# Reshaping a nanobody around a target loop tyrosine

A tyrosine followed by a proline marks one loop of the target, a DUF3173 family protein from Streptococcaceae. In the starting model, all three of the nanobody's binding loops (CDR1, CDR2 and CDR3) meet at this ring, and CDR3 continues past a second tyrosine onto a helix.

Target: MIILVDKNDLMQLTGYSKTQSQNLIRRAKEKLVLEGLDWYKNKAIGRVPILAVEEILGYPIRNDTIEDVEKVG

Starting nanobody: QVQLQESGGGSVQAGGSLKLSCAASGRTSSITAYGWFRQAPGQDREFVATIIKGGNTNYADSVKGRFTISRDNAKNTGYLQMNSLKPEDTAVYYCAAWALFGDDIDDLYTYWGQGTQVTVSS

Predicted starting complex, target first:
């Protein structure tokens, strides 16, 4: 199961500002493109796998709130 | 530019409790999260718990219900209350702090303490 997060999820999960969370999303998309997932070049994509974010941060951030985001798919 | 000092480690019998402290100094206003990791001999360092500046916490499954992470922002200190300790909790426990200096994720830094030994005997 892949858990996807947007900037608002990241604000809650990390305590980061809106700008910091937007930059974290952008950085996760860049990482995924470098890993061969060209889908993430699409500027309209505002959600990224939480695991990509956790790899950037260095710690897990998942909690119960993430399950609701997974159902939007 | 952040220094961390752990304290509170020691030896305890199984079922016992310990409380670890992690005092931060330096540019502490930029700290966005505290965490605890542990490393047993011959094993990789493993995640234990994190707490973000807003108070949300995350725990490894192996410690849920037994360990509680907290922070006192006025004292720039993170804590790990460890209850119902088991021999498999024996490890060196490392405090971590993540500091974000600005809006760019390239300015995210991880700082580590030197570690404190926790030994749980059966």

Nothing here is measured: the structures are predicted, and each mutation's effect is inferred from a computed assessment of the interface. Every variant is made from the best design so far, the incumbent, and compared with it. Mutations are always in the binder, and numbering is sequential along each chain, not by an antibody scheme.

## CDR2 and the target's Tyr59 loop

I52F, in CDR2, is predicted to be strongly deleterious. The original isoleucine rests against the target's Thr14, but with phenylalanine the calculation finds no reliable binding arrangement. There are no new contacts to interpret, though a rigid ring may be too bulky here.

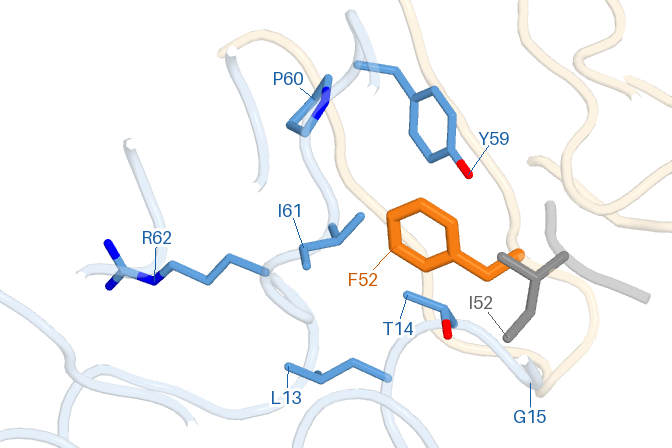
I52F is shown near the target's Thr14, Tyr59 and Ile61, with the old side chain in gray, the new one in orange and target residues in blue. Only one of the repeated predictions is pictured each time, with dashes for its possible hydrogen bonds; a bond that most other predictions lack is treated as absent in the text.

With N58V, also in CDR2, computed binding goes up. Asparagine lies against the target's Pro60 and hydrogen-bonds to the backbone of Arg62. Valine gives up that bond, keeps Pro60 and adds contact with Ile61 and Asn63. A compact nonpolar group probably suits the proline and isoleucine better, and this variant becomes the incumbent.

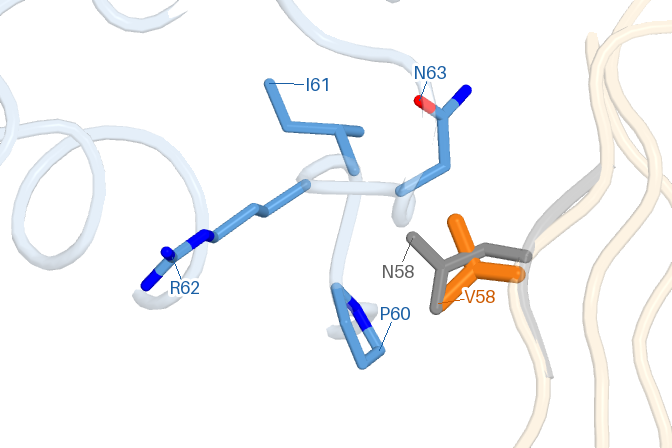
N58V is shown with the target's Pro60, Ile61, Arg62 and Asn63.

## Around the target's Tyr16

L100I, in CDR3, is strongly disfavored by the calculation. Both isomers touch the target's Tyr16 and Gln20, but the binder's Trp98 loses its hydrogen bond to the backbone of target Leu57, and binder Asp103 stops leaning on Gln20. A new salt bridge from binder Asp104 to target Arg26 does not compensate. Branching closer to the backbone may disturb how the loop sits.

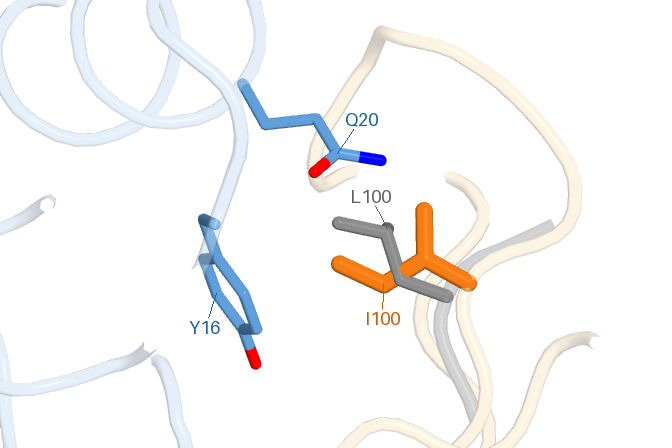
L100I is shown beside the target's Tyr16 and Gln20.

T32A, in CDR1, sends computed binding sharply down. Alanine still touches the target's Tyr16, but offers the ring less surface than threonine and has no hydroxyl. The same Trp98 and Asp103 contacts disappear from the binder's CDR3, and CDR2 contacts shift, suggesting that the threonine helps seat the whole nanobody.

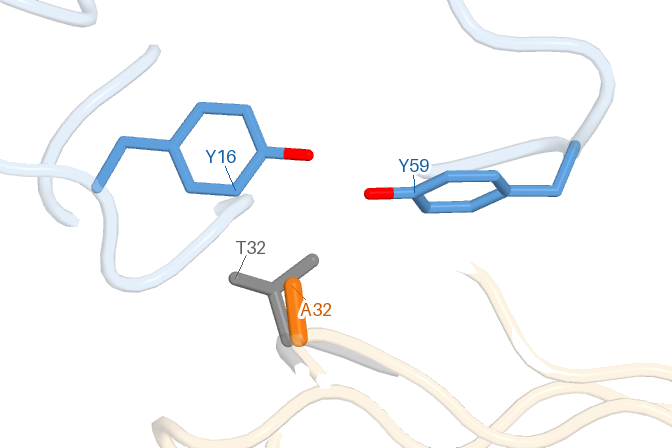
T32A is shown with the target's Tyr16 and Tyr59.

For L108V, in CDR3, the prediction is a large loss. Leucine makes a hydrophobic contact with the target's Leu57, whereas the shorter valine loses it and only grazes Tyr16. Reach appears to matter as much as nonpolar character.

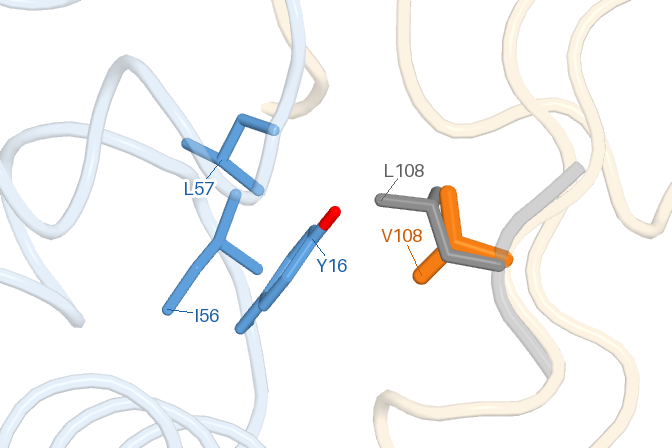
L108V is shown with the target's Tyr16, Ile56 and Leu57.

## Across CDR2 and CDR3

T50S in CDR2, together with D106G in CDR3, is predicted to be deleterious. Serine lacks threonine's methyl group and keeps only a faint contact with the target's Tyr59, while glycine removes the salt bridge to target Arg27. Either loss could contribute, and this pair cannot separate them.

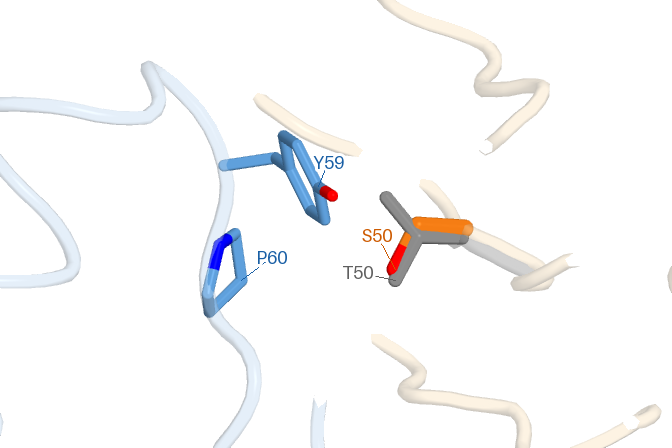
T50S is shown beside the target's Tyr59 and Pro60.

The CDR3 pair G102S and T110S is favored by the calculation. Ser102 keeps glycine's backbone hydrogen bond to the target's Gln20, and position 110 has no stable target contact before or after. In CDR2, binder Ile52 gains contact with target Tyr59 and Ile61, and binder Asn56 moves its hydrogen bond from the backbone of target Gln12 to that of Leu13. The benefit may be indirect and cannot be assigned to either serine. Both join the incumbent.

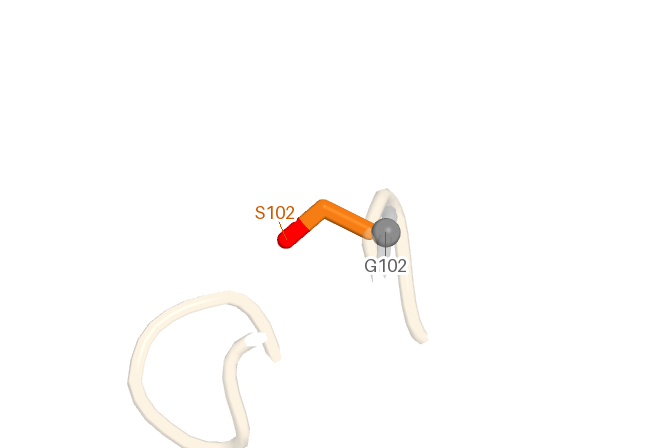
G102S is shown with no target residue close enough to be drawn.

I52A, in CDR2, is predicted to be beneficial. Isoleucine by now touches the target's Thr14, Tyr59 and Ile61, and alanine retains only Thr14. Lost contacts do not explain a gain, but a smaller group may let neighboring residues settle against the target, which would also fit the phenylalanine result. The incumbent now carries Ala52.

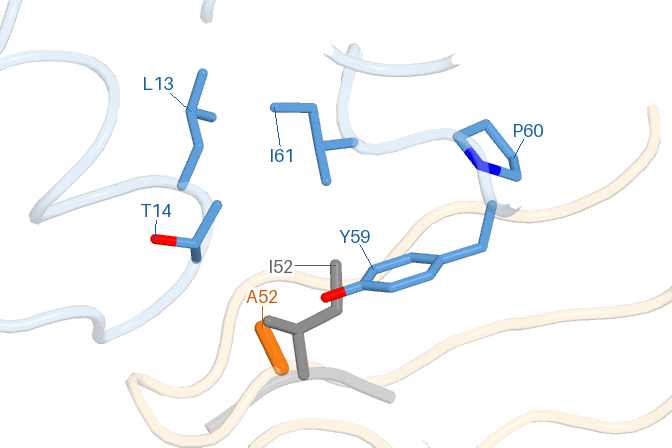
I52A is shown with the target's Leu13, Thr14, Tyr59, Pro60 and Ile61.

## CDR3 along the target helix

Computed binding falls steeply with L100W. Tryptophan keeps leucine's contacts with the target's Tyr16 and Gln20 and reaches Leu24 as well. However, binder Ile105 shifts from target Asn23 toward Arg27 and Ile56, and binder Asp103 loses a hydrogen bond to Gln20. The large ring seems to displace its neighbors.

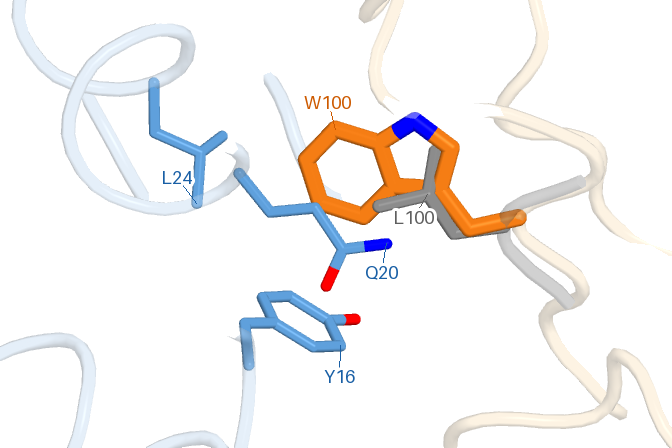
L100W is shown with the target's Tyr16, Gln20 and Leu24.

The calculation disfavors L100F, though less severely. Phenylalanine also meets the target's Tyr16 and Gln20, while binder Ile105 gains contact with target Arg27 and the Asp103 hydrogen bond is again lost. With an isomer and both aromatics ranking below leucine, this site seems to select for shape.

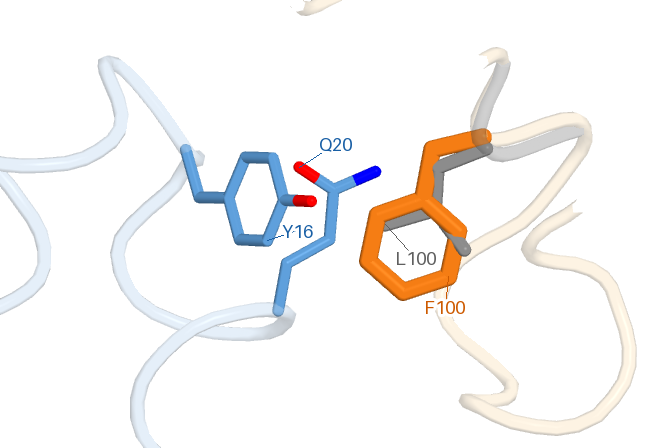
L100F is shown beside the target's Tyr16 and Gln20.

D104E is predicted to be neutral, leaving the incumbent in place. Aspartate only brushes the target's Arg27, and glutamate only brushes Asn23. Lengthening an acid that is hardly engaged apparently changes little.

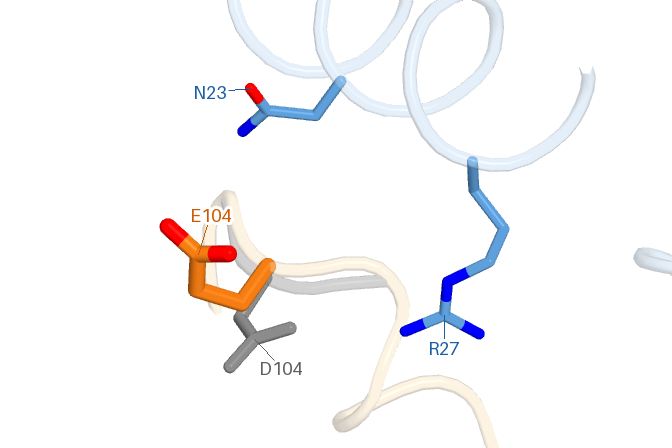
D104E is shown near the target's Asn23 and Arg27.

With I105G, computed binding goes down. Isoleucine covers the target's Asn23 and Leu24, while glycine offers only a backbone hydrogen bond to Arg27. Binder Asp103 also loses its contacts with target Thr19 and Gln20. Removing the nonpolar side chain and adding flexibility probably loosens this stretch of CDR3.

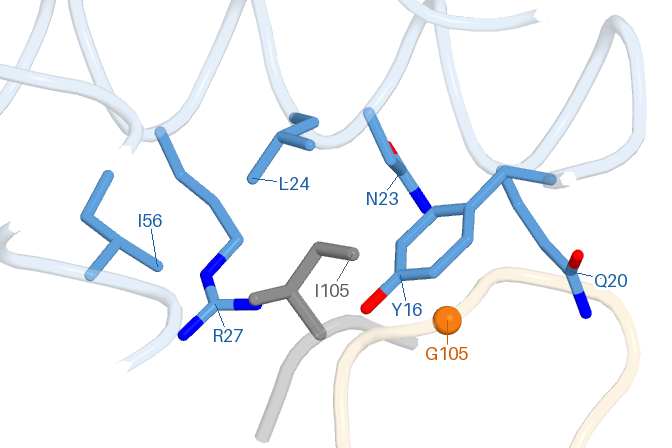
I105G is shown with the target's Gln20, Asn23, Leu24, Arg27 and their neighbors.

## Polar contacts on either side of the site

A52F and N56R, both in CDR2, are strongly disfavored together. Phenylalanine adds the target's Tyr59 and Ile61 to alanine's Thr14 contact. Arginine keeps asparagine's hydrogen bonds to the backbone of target Leu13 and Ile61, but loses the one to Asn63. The binder's Thr50 and Val58 both lose contact with target Pro60. Crowding at position 52 would fit the earlier variants, although arginine may share the blame.

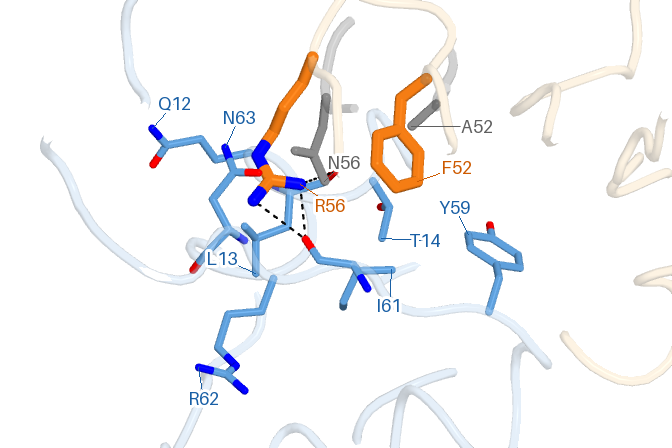
A52F and N56R are shown with the target's Leu13, Thr14, Tyr59, Ile61, Asn63 and nearby residues.

D106Q, in CDR3, leaves computed binding about level and is not carried forward. The salt bridge with the target's Arg27 gives way to simple contact with an uncharged glutamine. The charge pair therefore seems dispensable, perhaps because water competes for it.

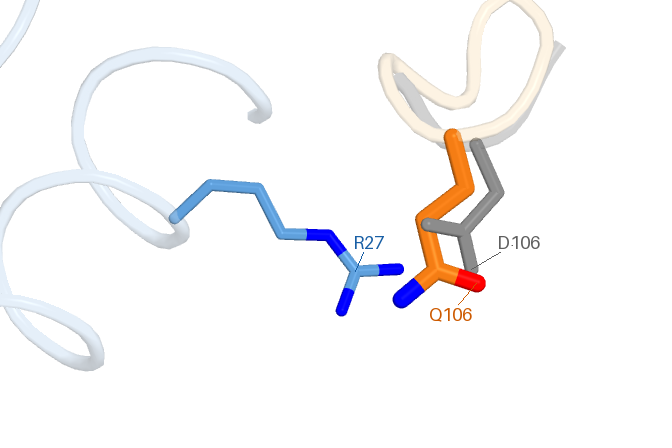
D106Q is shown beside the target's Arg27.

Combining N56L in CDR2 with L100I in CDR3 is predicted to be strongly deleterious. The binder's new Leu56 still touches target Leu13, but cannot make asparagine's side-chain hydrogen bonds. Ile100 keeps target Gln20 and loses Tyr16. Since L100I alone was strongly disfavored in an earlier incumbent, the cost of N56L remains uncertain.

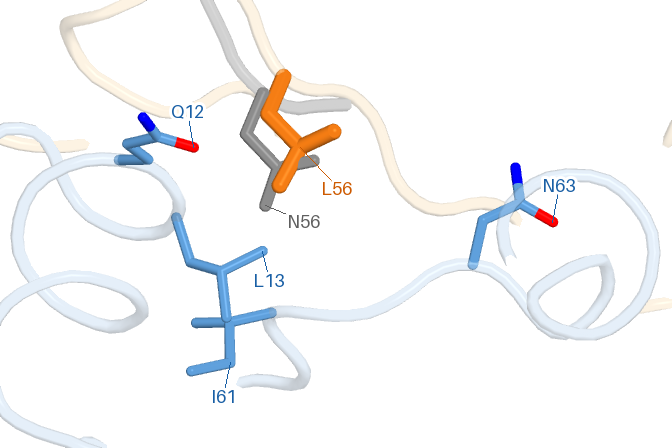
N56L is shown with the target's Gln12, Leu13, Ile61 and Asn63.

## CDR1 and the edge of CDR3

A33V, in CDR1, brings a large drop in computed binding. Valine touches the target's Tyr59 as alanine does, but binder Thr50 loses both its contact with that ring and its hydrogen bond to the backbone of target Pro60. The extra methyl groups probably intrude on a closely fitted space.

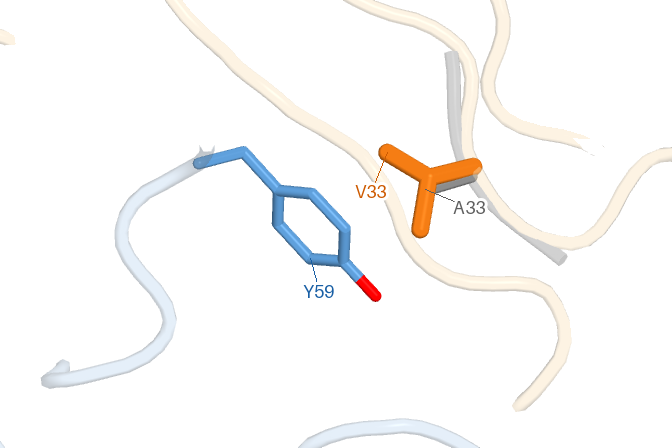
A33V is shown against the target's Tyr59.

The CDR3 pair D104Y and D106N comes out neutral in the calculation, and the incumbent stays. Tyr104 trades a glancing contact with the target's Arg27 for one with Asn23, and Asn106 only skims Arg27, without a salt bridge. Neither negative charge appears essential. Binder Asp103 loses its hydrogen bond to target Gln20 here too, so that loss alone is a poor explanation for the disfavored variants.

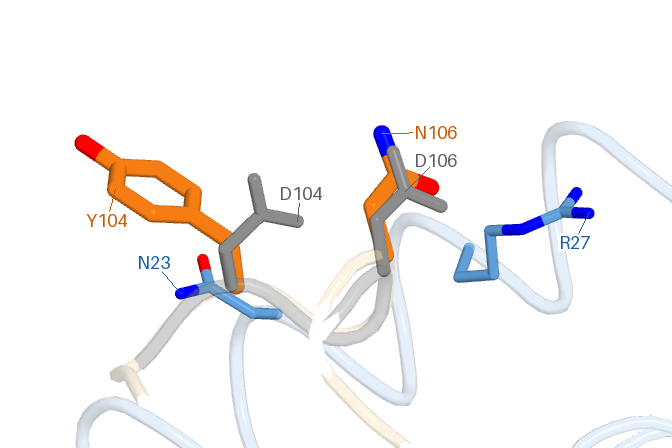
D104Y and D106N are shown near the target's Asn23 and Arg27.

T32D, in CDR1, is predicted to be deleterious. Aspartate remains against the target's Tyr16, but a charged group is probably a poorer partner for the ring than threonine with its methyl. Farther away, binder Asp61 comes close to target Asp64, a potentially repulsive pairing.

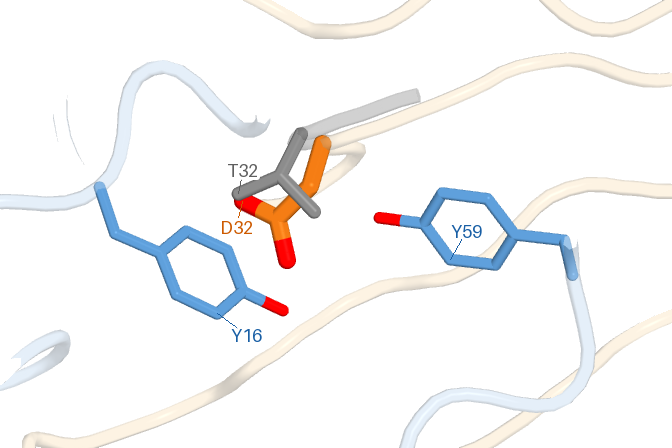
T32D is shown with the target's Tyr16 and Tyr59.

D104I, in CDR3, makes no clear difference to computed binding and is not kept. Isoleucine grazes the target's Asn23 where aspartate grazed Arg27, and the binder's Asp103 and Ile105 rearrange their contacts. Position 104 seems too peripheral for its chemistry to matter much.

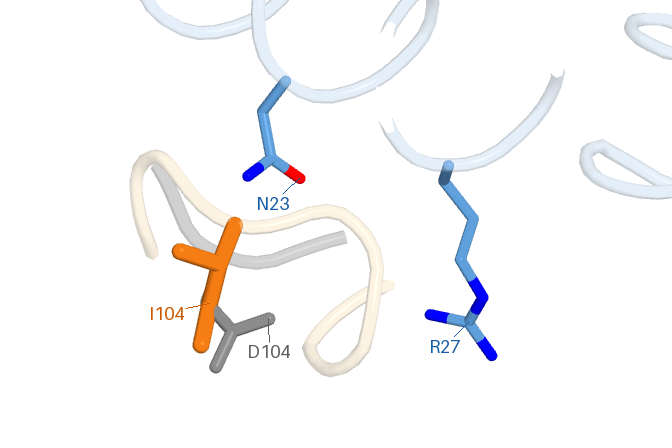
D104I is shown near the target's Asn23 and Arg27.

## What this target wants

The best design carries I52A, N58V, G102S and T110S. Its modelled interface is confident, and its predicted binding is far better than that of the starting nanobody.

Final nanobody: QVQLQESGGGSVQAGGSLKLSCAASGRTSSITAYGWFRQAPGQDREFVATIAKGGNTVYADSVKGRFTISRDNAKNTGYLQMNSLKPEDTAVYYCAAWALFSDDIDDLYSYWGQGTQVTVSS

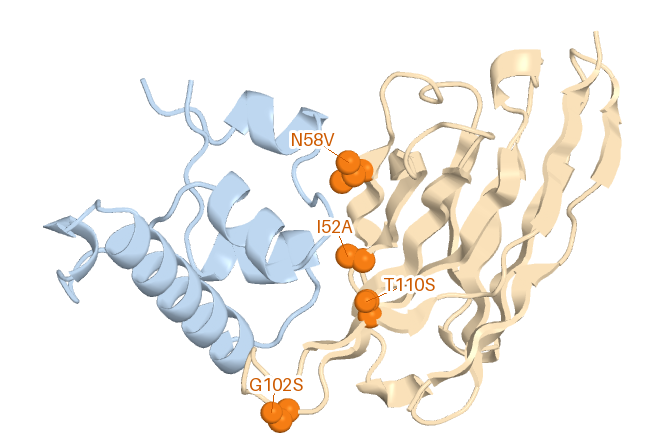
The final complex is shown with the target in pale blue, the binder in pale orange and the side chains that differ from the start as orange spheres.

Around the target's Tyr59 and Pro60, the predictions favor compact binder side chains: alanine at 33 and 52, and valine at 58. Thr50 and Asn56 supply hydrogen bonds to the target backbone and are sensible to retain, though neither was changed alone. The binder's Trp98 and framework Phe47 also line this loop but are untested.

At the target's Tyr16, the calculations prefer threonine at binder position 32 and leucine at 100. They also favor Ile105 over target Asn23 and Leu24, and Leu108 reaching target Leu57. Serines at binder positions 102 and 110 are supported only as a pair, while 104 and 106 tolerate several replacements, including loss of charge.

The predictions argue against adding bulk at binder positions 33 and 52, putting isoleucine or an aromatic at 100, and trimming the side chains at 32, 105 and 108. On this target they reward a close fit more than additional contacts.